Interviewer: A tryptophan on a helix marks this site on human dual specificity protein phosphatase 18, and the binder is a nanobody.

The target sequence is MTAPSCAFPVQFRQPSVSGLSQITKSLYISNGVAANNKLMLSSNQITMVINVSVEVVNTLYEDIQYMQVPVADSPNSRLCDFFDPIADHIHSVEMKQGRTLLHCAAGVSRSAALCLAYLMKYHAMSLLDAHTWTKSCRPIIRPNSGFWEQLIHYEFQLFGKNTVHMVSSPVGMIPDIYEKEVRLMIPL

The starting nanobody is EVQLVESGGGLVQPGGSLRLSCAASGFDFDEYVMSWVRQAPGKGLEWVATIASNGSLTDYVDSVKGRFTISRDNAKKSLYLQMNSLRAEDTAVYYCARLSYDPDEYGYRGQGTLVTVSS

Predicted structure:
Amino acid sequence: MTAPSCAFPVQFRQPSVSGLSQITKSLYISNGVAANNKLMLSSNQITMVINVSVEVVNTLYEDIQYMQVPVADSPNSRLCDFFDPIADHIHSVEMKQGRTLLHCAAGVSRSAALCLAYLMKYHAMSLLDAHTWTKSCRPIIRPNSGFWEQLIHYEFQLFGKNTVHMVSSPVGMIPDIYEKEVRLMIPL
Amino acid sequence: EVQLVESGGGLVQPGGSLRLSCAASGFDFDEYVMSWVRQAPGKGLEWVATIASNGSLTDYVDSVKGRFTISRDNAKKSLYLQMNSLRAEDTAVYYCARLSYDPDEYGYRGQGTLVTVSS
């Protein structure tokens, strides 16, 4: 029996927060600036761009298909209405040997939430596992609290159980996986 | 307490194969994303491969794609790395690591197992 390991702060991948983060062989996440960068799109062979925002305008390039999910980054936005159709579309693009870019303005909340829904539906990943995987690829993801509630409900619809739960905190309702970091941010 | 014990390293000639194992205990192994990382002599840690908790997704650093295969057996609480077509640059101490959702908390790794690729 070996001694317990020491903690080490090795970053799993070294993704650029200003570039495309690859989540699967056929799925990427980015901010809006990277999504409009022709070289980034072509070098990653992107064939479908899904814009999960009301405010970002896409520059339309040849040989790329574009779709918009016009949702604000607000806890009150109903992103869940798009979980099934967008997850199905991402899968359909993969079956046709294409590559999908999900983006919003910052690539932090809206596009991340849809990515988690896709991973749950088509990779049979729990919400916890989907989040851990995606965060390892793009460390800045942080869906808003309302999207967390919607994702938790979706997990139950898919699997009949939950791996993430909302808890009360000094800053409001948060997912339990964020409870440690909120506690550690209290200076006293 | 979380324990990770790597085994299966050794001396091998270029072009050879080795299979690394990692025995996990002290946590719910089937709920965690797991990785292999390595440290060549005098170098920093390098990520090698990662596997989702249910095994549905894997990913590899470019230098090992097509040669290494990560796998897991959740019933045996074990993680594996099949290494084929080994090269001198694969010489390193290999660690299995448990991932957290927090990238600043790679948390736990074992003592490692040494792989030496030399003629």

How do they meet?

Designer: All structures and outcomes here are computed predictions, and none is confirmed by experiment. Numbering runs sequentially along each chain, without an antibody scheme. The binder's CDR2 loop gathers around that tryptophan, Trp133, and hydrogen bonds to the target's Asp129, His123 and Ala124. CDR3 reaches toward both ends of the target chain.

Interviewer: With that as the reference, what does S56L/L57H/L99I/P103I do?

Designer: It is expected to hurt badly, so the reference stays. In the starting binder, Ser56 hydrogen bonds to the target's His123 backbone, and Leu57 lies against Thr24, His123, Met125 and Trp133. Leu99 and Pro103 in CDR3 only graze the target. The CDR2 substitutions are plausible culprits, but the mutant cannot be placed reliably and no substitution is isolated.

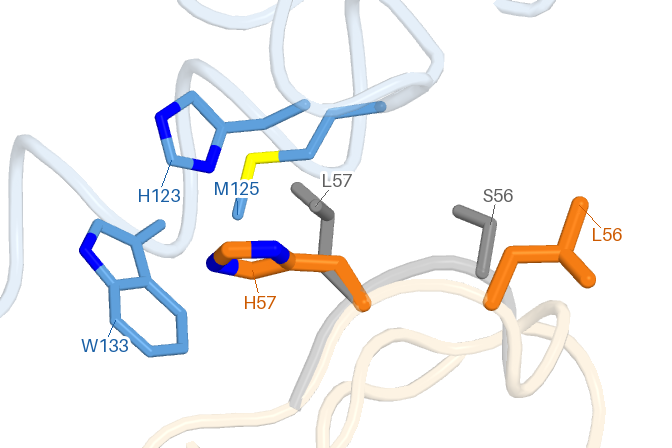
L57H and S56L near target His123, Met125 and Trp133, with the old binder laid onto the new pose, old side chains gray, new ones orange and target residues blue. Each close-up shows one of several predicted models, with close polar atoms joined by dashes; only those that persist from model to model count as bonds in the text.

Interviewer: What about T50E/D59Q/Y101N/D104M?

Designer: This mutant is predicted to bind far more weakly and is dropped. In the reference, CDR2's Thr50 and Asp59 touch target Trp133, and Asp59 forms a salt bridge with Arg13. In CDR3, Tyr101 meets target His131, Ile177 and Tyr178, while Asp104 has no consistent partner. Removing a salt bridge or adding a charge beside the tryptophan could be costly, but without a dependable pose the cause stays open.

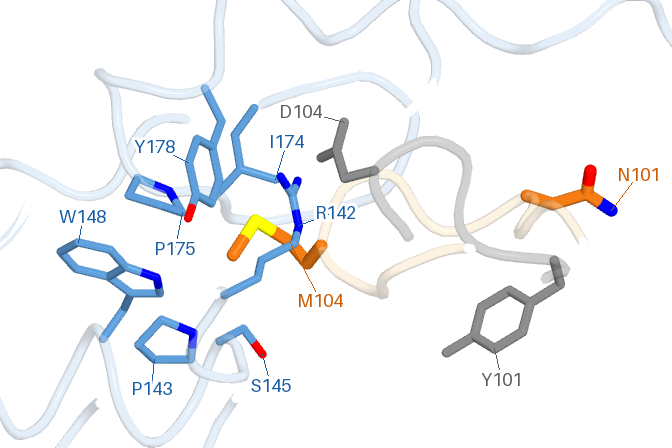
D104M and Y101N, with the old binder overlaid on the new pose, near target Arg142, Trp148, Ile174 and Tyr178.

Interviewer: And T50N alone?

Designer: It is expected to help slightly and becomes the reference. Asn50 rests against target Trp133, as threonine does. Elsewhere, framework Val37 gains contact with target Phe12, and binder Tyr101 loses its hydrogen bond to the Ile177 backbone. These contacts do not clearly explain the small gain.

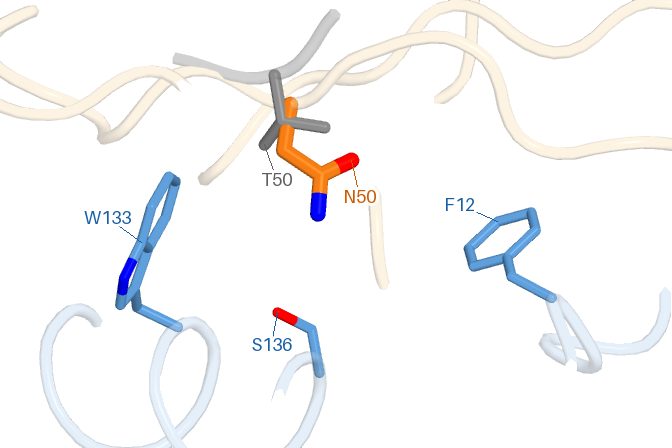
T50N beside target Phe12, Trp133 and Ser136.

Interviewer: What happens with Y106F, which removes a hydroxyl in CDR3?

Designer: Predicted binding is about the same, so tyrosine stays. The ring moves from the target's Ala7, Phe8 and Pro9 to Pro9, Val10 and Gln11. As the binder shifts, its Gly107 loses a backbone hydrogen bond with Phe8 while other contacts form, which looks like an even trade.

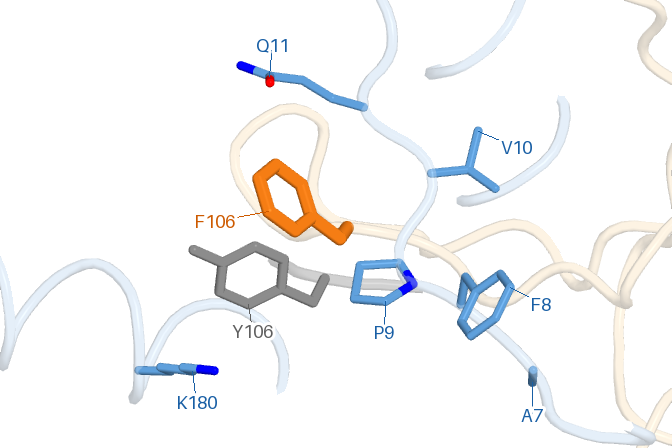
Y106F along the target stretch from Ala7 to Gln11.

Interviewer: How does V33I in CDR1 fare?

Designer: It is predicted to stabilize the complex greatly, and it is carried forward. Valine touches only Thr132 on the target helix, whereas isoleucine reaches Asp129, Thr132 and Trp133. The extra carbon probably fills space along the helix face. The pose also adjusts, bringing framework Leu45 against target Phe8.

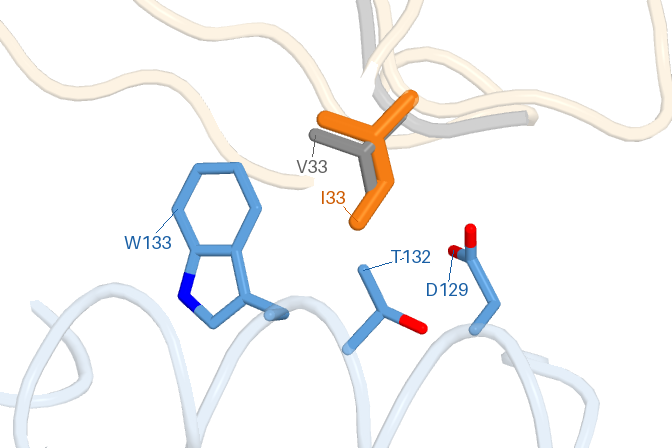
V33I with target Asp129, Thr132 and Trp133.

Interviewer: And D104L in CDR3?

Designer: No real change is expected, and the reference holds. Asp104 in this reference forms a salt bridge with target Lys180, while leucine leans on Glu181 instead. Binder Asp102 also loses its bridge to Lys180, but new framework contacts with target Ser5 may compensate.

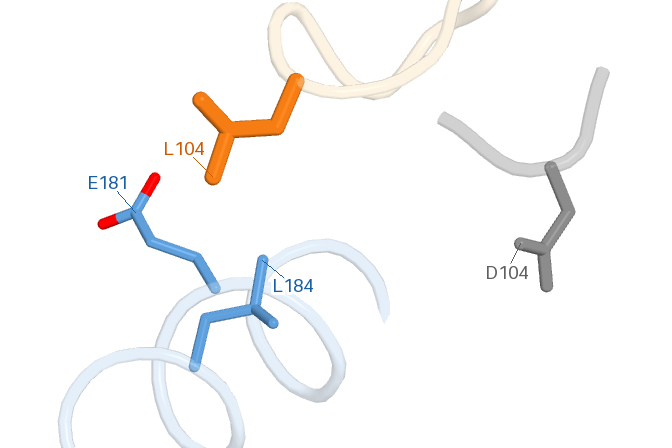
D104L near target Glu181 and Leu184, with the old binder superimposed on the new pose.

Interviewer: Does moving the side chain's branch with I33L matter?

Designer: The prediction is essentially unchanged, so Ile33 remains. Leucine reaches the same target residues, Asp129, Thr132 and Trp133, despite a shift in pose. That suggests hydrophobic size matters more here than the branch point.

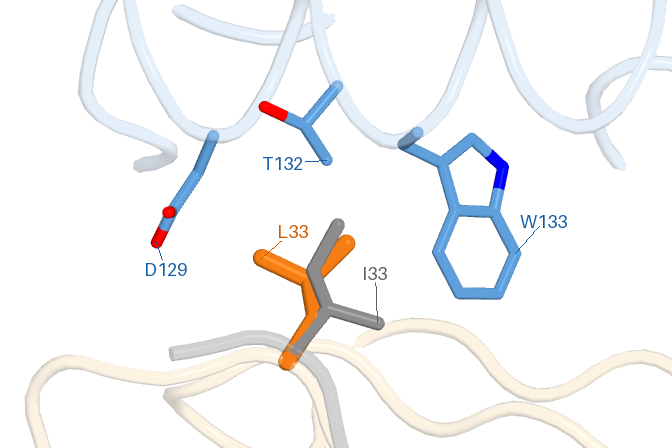
I33L beside target Asp129, Thr132 and Trp133.

Interviewer: What about a ring in CDR2, with L57Y?

Designer: It is expected neither to help nor to hurt, and it is not kept. Tyrosine retains leucine's contacts with target Thr24, His123, Met125 and Trp133, and adds a hydrogen bond to the Lys25 backbone. However, binder Ala52 leaves Trp133 and binder Asn54 loses its bond to His123, perhaps cancelling the gain.

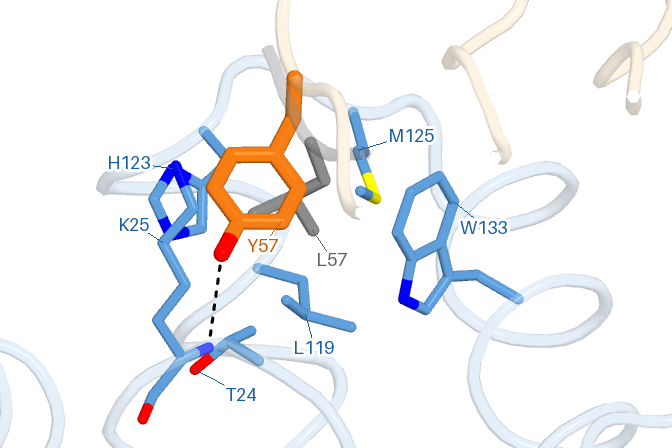
L57Y among target Thr24, Lys25, His123, Met125 and Trp133.

Interviewer: What comes of Y101H/P103G/D104L/Y106F, all in CDR3?

Designer: The mutant is predicted to bind more tightly and becomes the reference. Position 101 leaves target His131 and Ile177 to touch Leu128, and its backbone hydrogen bonds to Thr132. The loop gives up its contacts with target Lys180, including the salt bridges, and Gly103 only brushes the surface. Leu104 lies against target Lys135 and Pro139 and pairs backbone to backbone with Val10. Position 106, previously in faint contact, now pairs likewise with target Phe8 and nestles against Phe8 and Phe12.

Glycine's flexibility may let the loop line up with the target's N-terminal segment. D104L and Y106F each look neutral alone in earlier references, but this mutant cannot assign the credit.

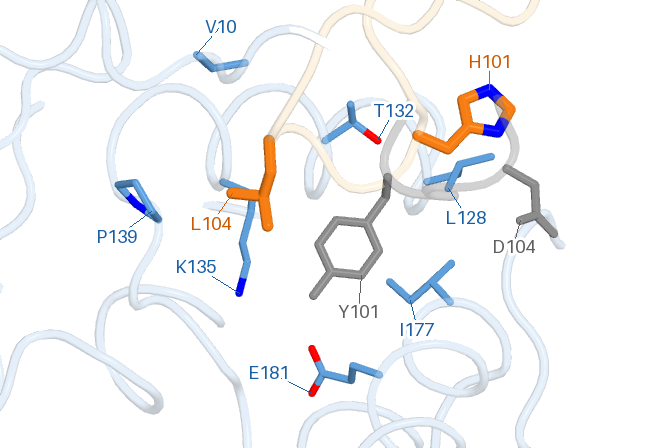
Y101H and D104L with target Val10, Leu128, Thr132, Lys135 and Pro139.

Interviewer: With that loop in place, what does I33V do?

Designer: Going back to valine is expected to hurt, so isoleucine stays. Valine keeps target Thr132 and Trp133 but no longer reaches Asp129. The binder shifts, losing the salt bridge from its Asp59 to Arg13 and the backbone bond from its Leu104 to Val10. Again, the larger side chain seems to seat the binder better.

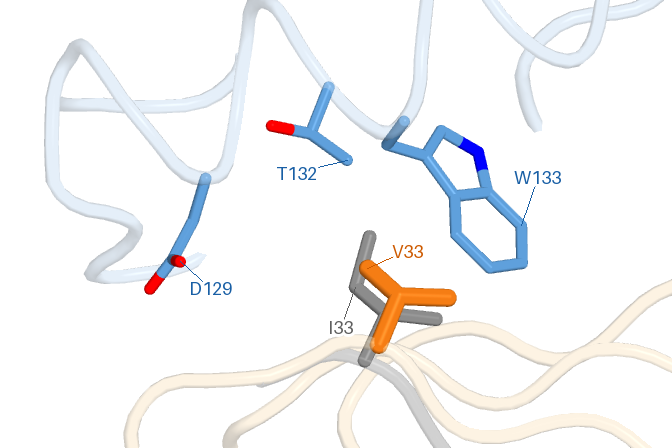
I33V next to target Asp129, Thr132 and Trp133.

Interviewer: And G103L?

Designer: It is predicted to destabilize the complex and is set aside. Where glycine makes little contact, leucine meets target Lys180, Glu181 and Leu184. Yet the pose changes, and binder His101 and Leu104 lose their backbone bonds to Thr132 and Val10. I infer that a bulky side chain here draws the loop out of a more favorable arrangement.

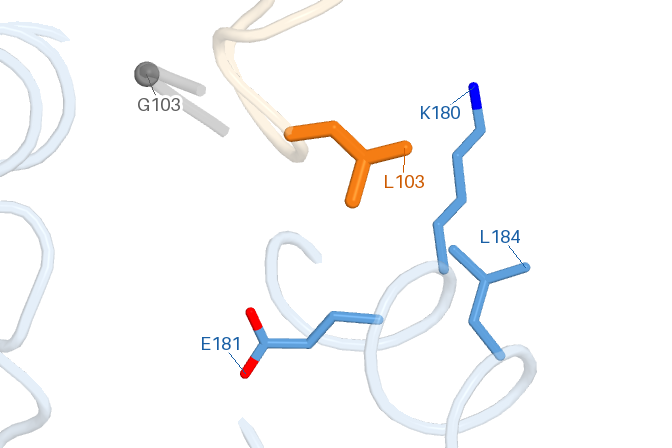
G103L near target Lys180, Glu181 and Leu184, with the old binder laid onto the new pose.

Interviewer: What about restoring starting residues with N50T/H101Y/G103P/F106Y?

Designer: That mutant is predicted to bind more weakly, so the reference stands. Thr50 still touches target Trp133, and Pro103, like glycine, only skims the target. Tyr101 keeps Leu128 and reaches Ile177, but lacks the backbone bond to Thr132. Tyr106 still touches target Phe8 but loses the backbone pairing. Proline's rigidity could be responsible, though the substitutions are not separated.

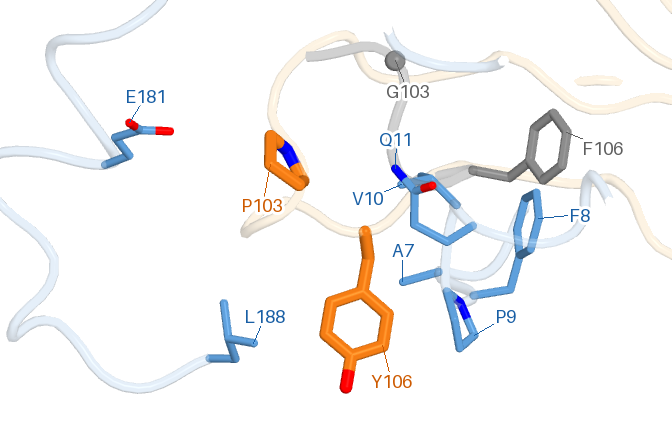
F106Y and G103P, with the old binder overlaid on the new pose, near target Ala7 through Gln11, Glu181 and Leu188.

Interviewer: How does N50T/S100D/L104D/F106Y compare?

Designer: Its predicted binding is level with the reference, which is retained. Thr50 keeps the contact with target Trp133, and position 100 remains peripheral. Asp104 loses leucine's contacts with target Lys135 and Pro139, but positions 104 and 106 keep their backbone bonds to Val10 and Phe8. Because the previous mutant shares N50T and F106Y, the comparison hints that His101, Gly103 or both support this pairing.

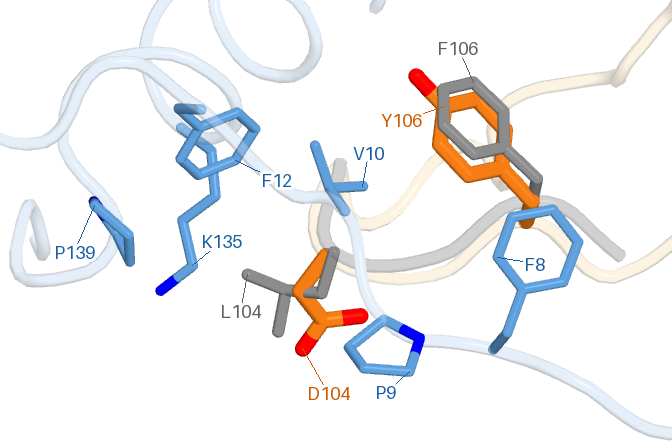
F106Y and L104D with target Phe8, Val10, Phe12, Lys135 and Pro139.

Interviewer: And removing the ring with F106V?

Designer: It is expected to make little difference, and Phe106 stays. Valine loses target Phe12 but keeps both the packing and the backbone bond with Phe8, while binder Tyr108 gains a backbone pairing with target Cys6. The main chain may matter more here than the ring.

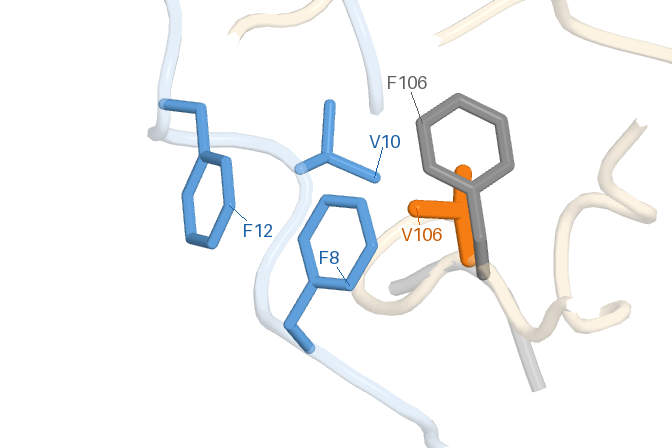
F106V beside target Phe8, Val10 and Phe12.

Interviewer: Which design comes out best overall?

Designer: The one carrying V33I/T50N/Y101H/P103G/D104L/Y106F. It is predicted to bind far more tightly than the start, with a confidently modelled interface.

Its sequence is EVQLVESGGGLVQPGGSLRLSCAASGFDFDEYIMSWVRQAPGKGLEWVANIASNGSLTDYVDSVKGRFTISRDNAKKSLYLQMNSLRAEDTAVYYCARLSHDGLEFGYRGQGTLVTVSS

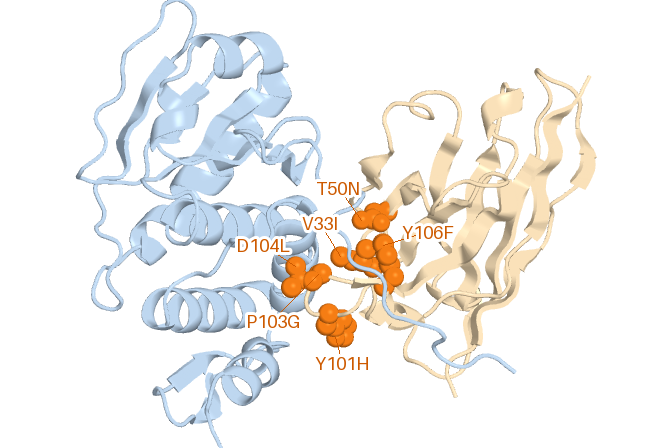
The whole final complex, with the target pale blue, the binder pale orange and side chains that differ from the start as orange spheres.

Interviewer: So what does this target want from a binder?

Designer: The predictions most clearly favor isoleucine or leucine at binder position 33, large enough to span target Asp129, Thr132 and Trp133. In the favored designs, CDR2 surrounds Trp133 with asparagine or threonine at 50, Ala52, leucine or tyrosine at 57, and Asp59, which can also pair with target Arg13. Small polar residues at 53, 54 and 56 supply hydrogen bonds, although their individual worth is untested.

In CDR3, the predictions favor glycine at 103, accompanied by His101, and backbone pairing from positions 104 and 106 to target Val10 and Phe8. Those side chains appear more forgiving: leucine or aspartate at 104, and phenylalanine, tyrosine or valine at 106. Hydrophobic framework residues Val37, Leu45 and Trp47 cover target Phe8 and Phe12.

The predictions argue against shrinking position 33 to valine, putting leucine at 103, or gaining side-chain contacts at the expense of the loop's backbone bonds. Glu50, Leu56, His57 and Gln59 also call for caution, though each appears only alongside other substitutions.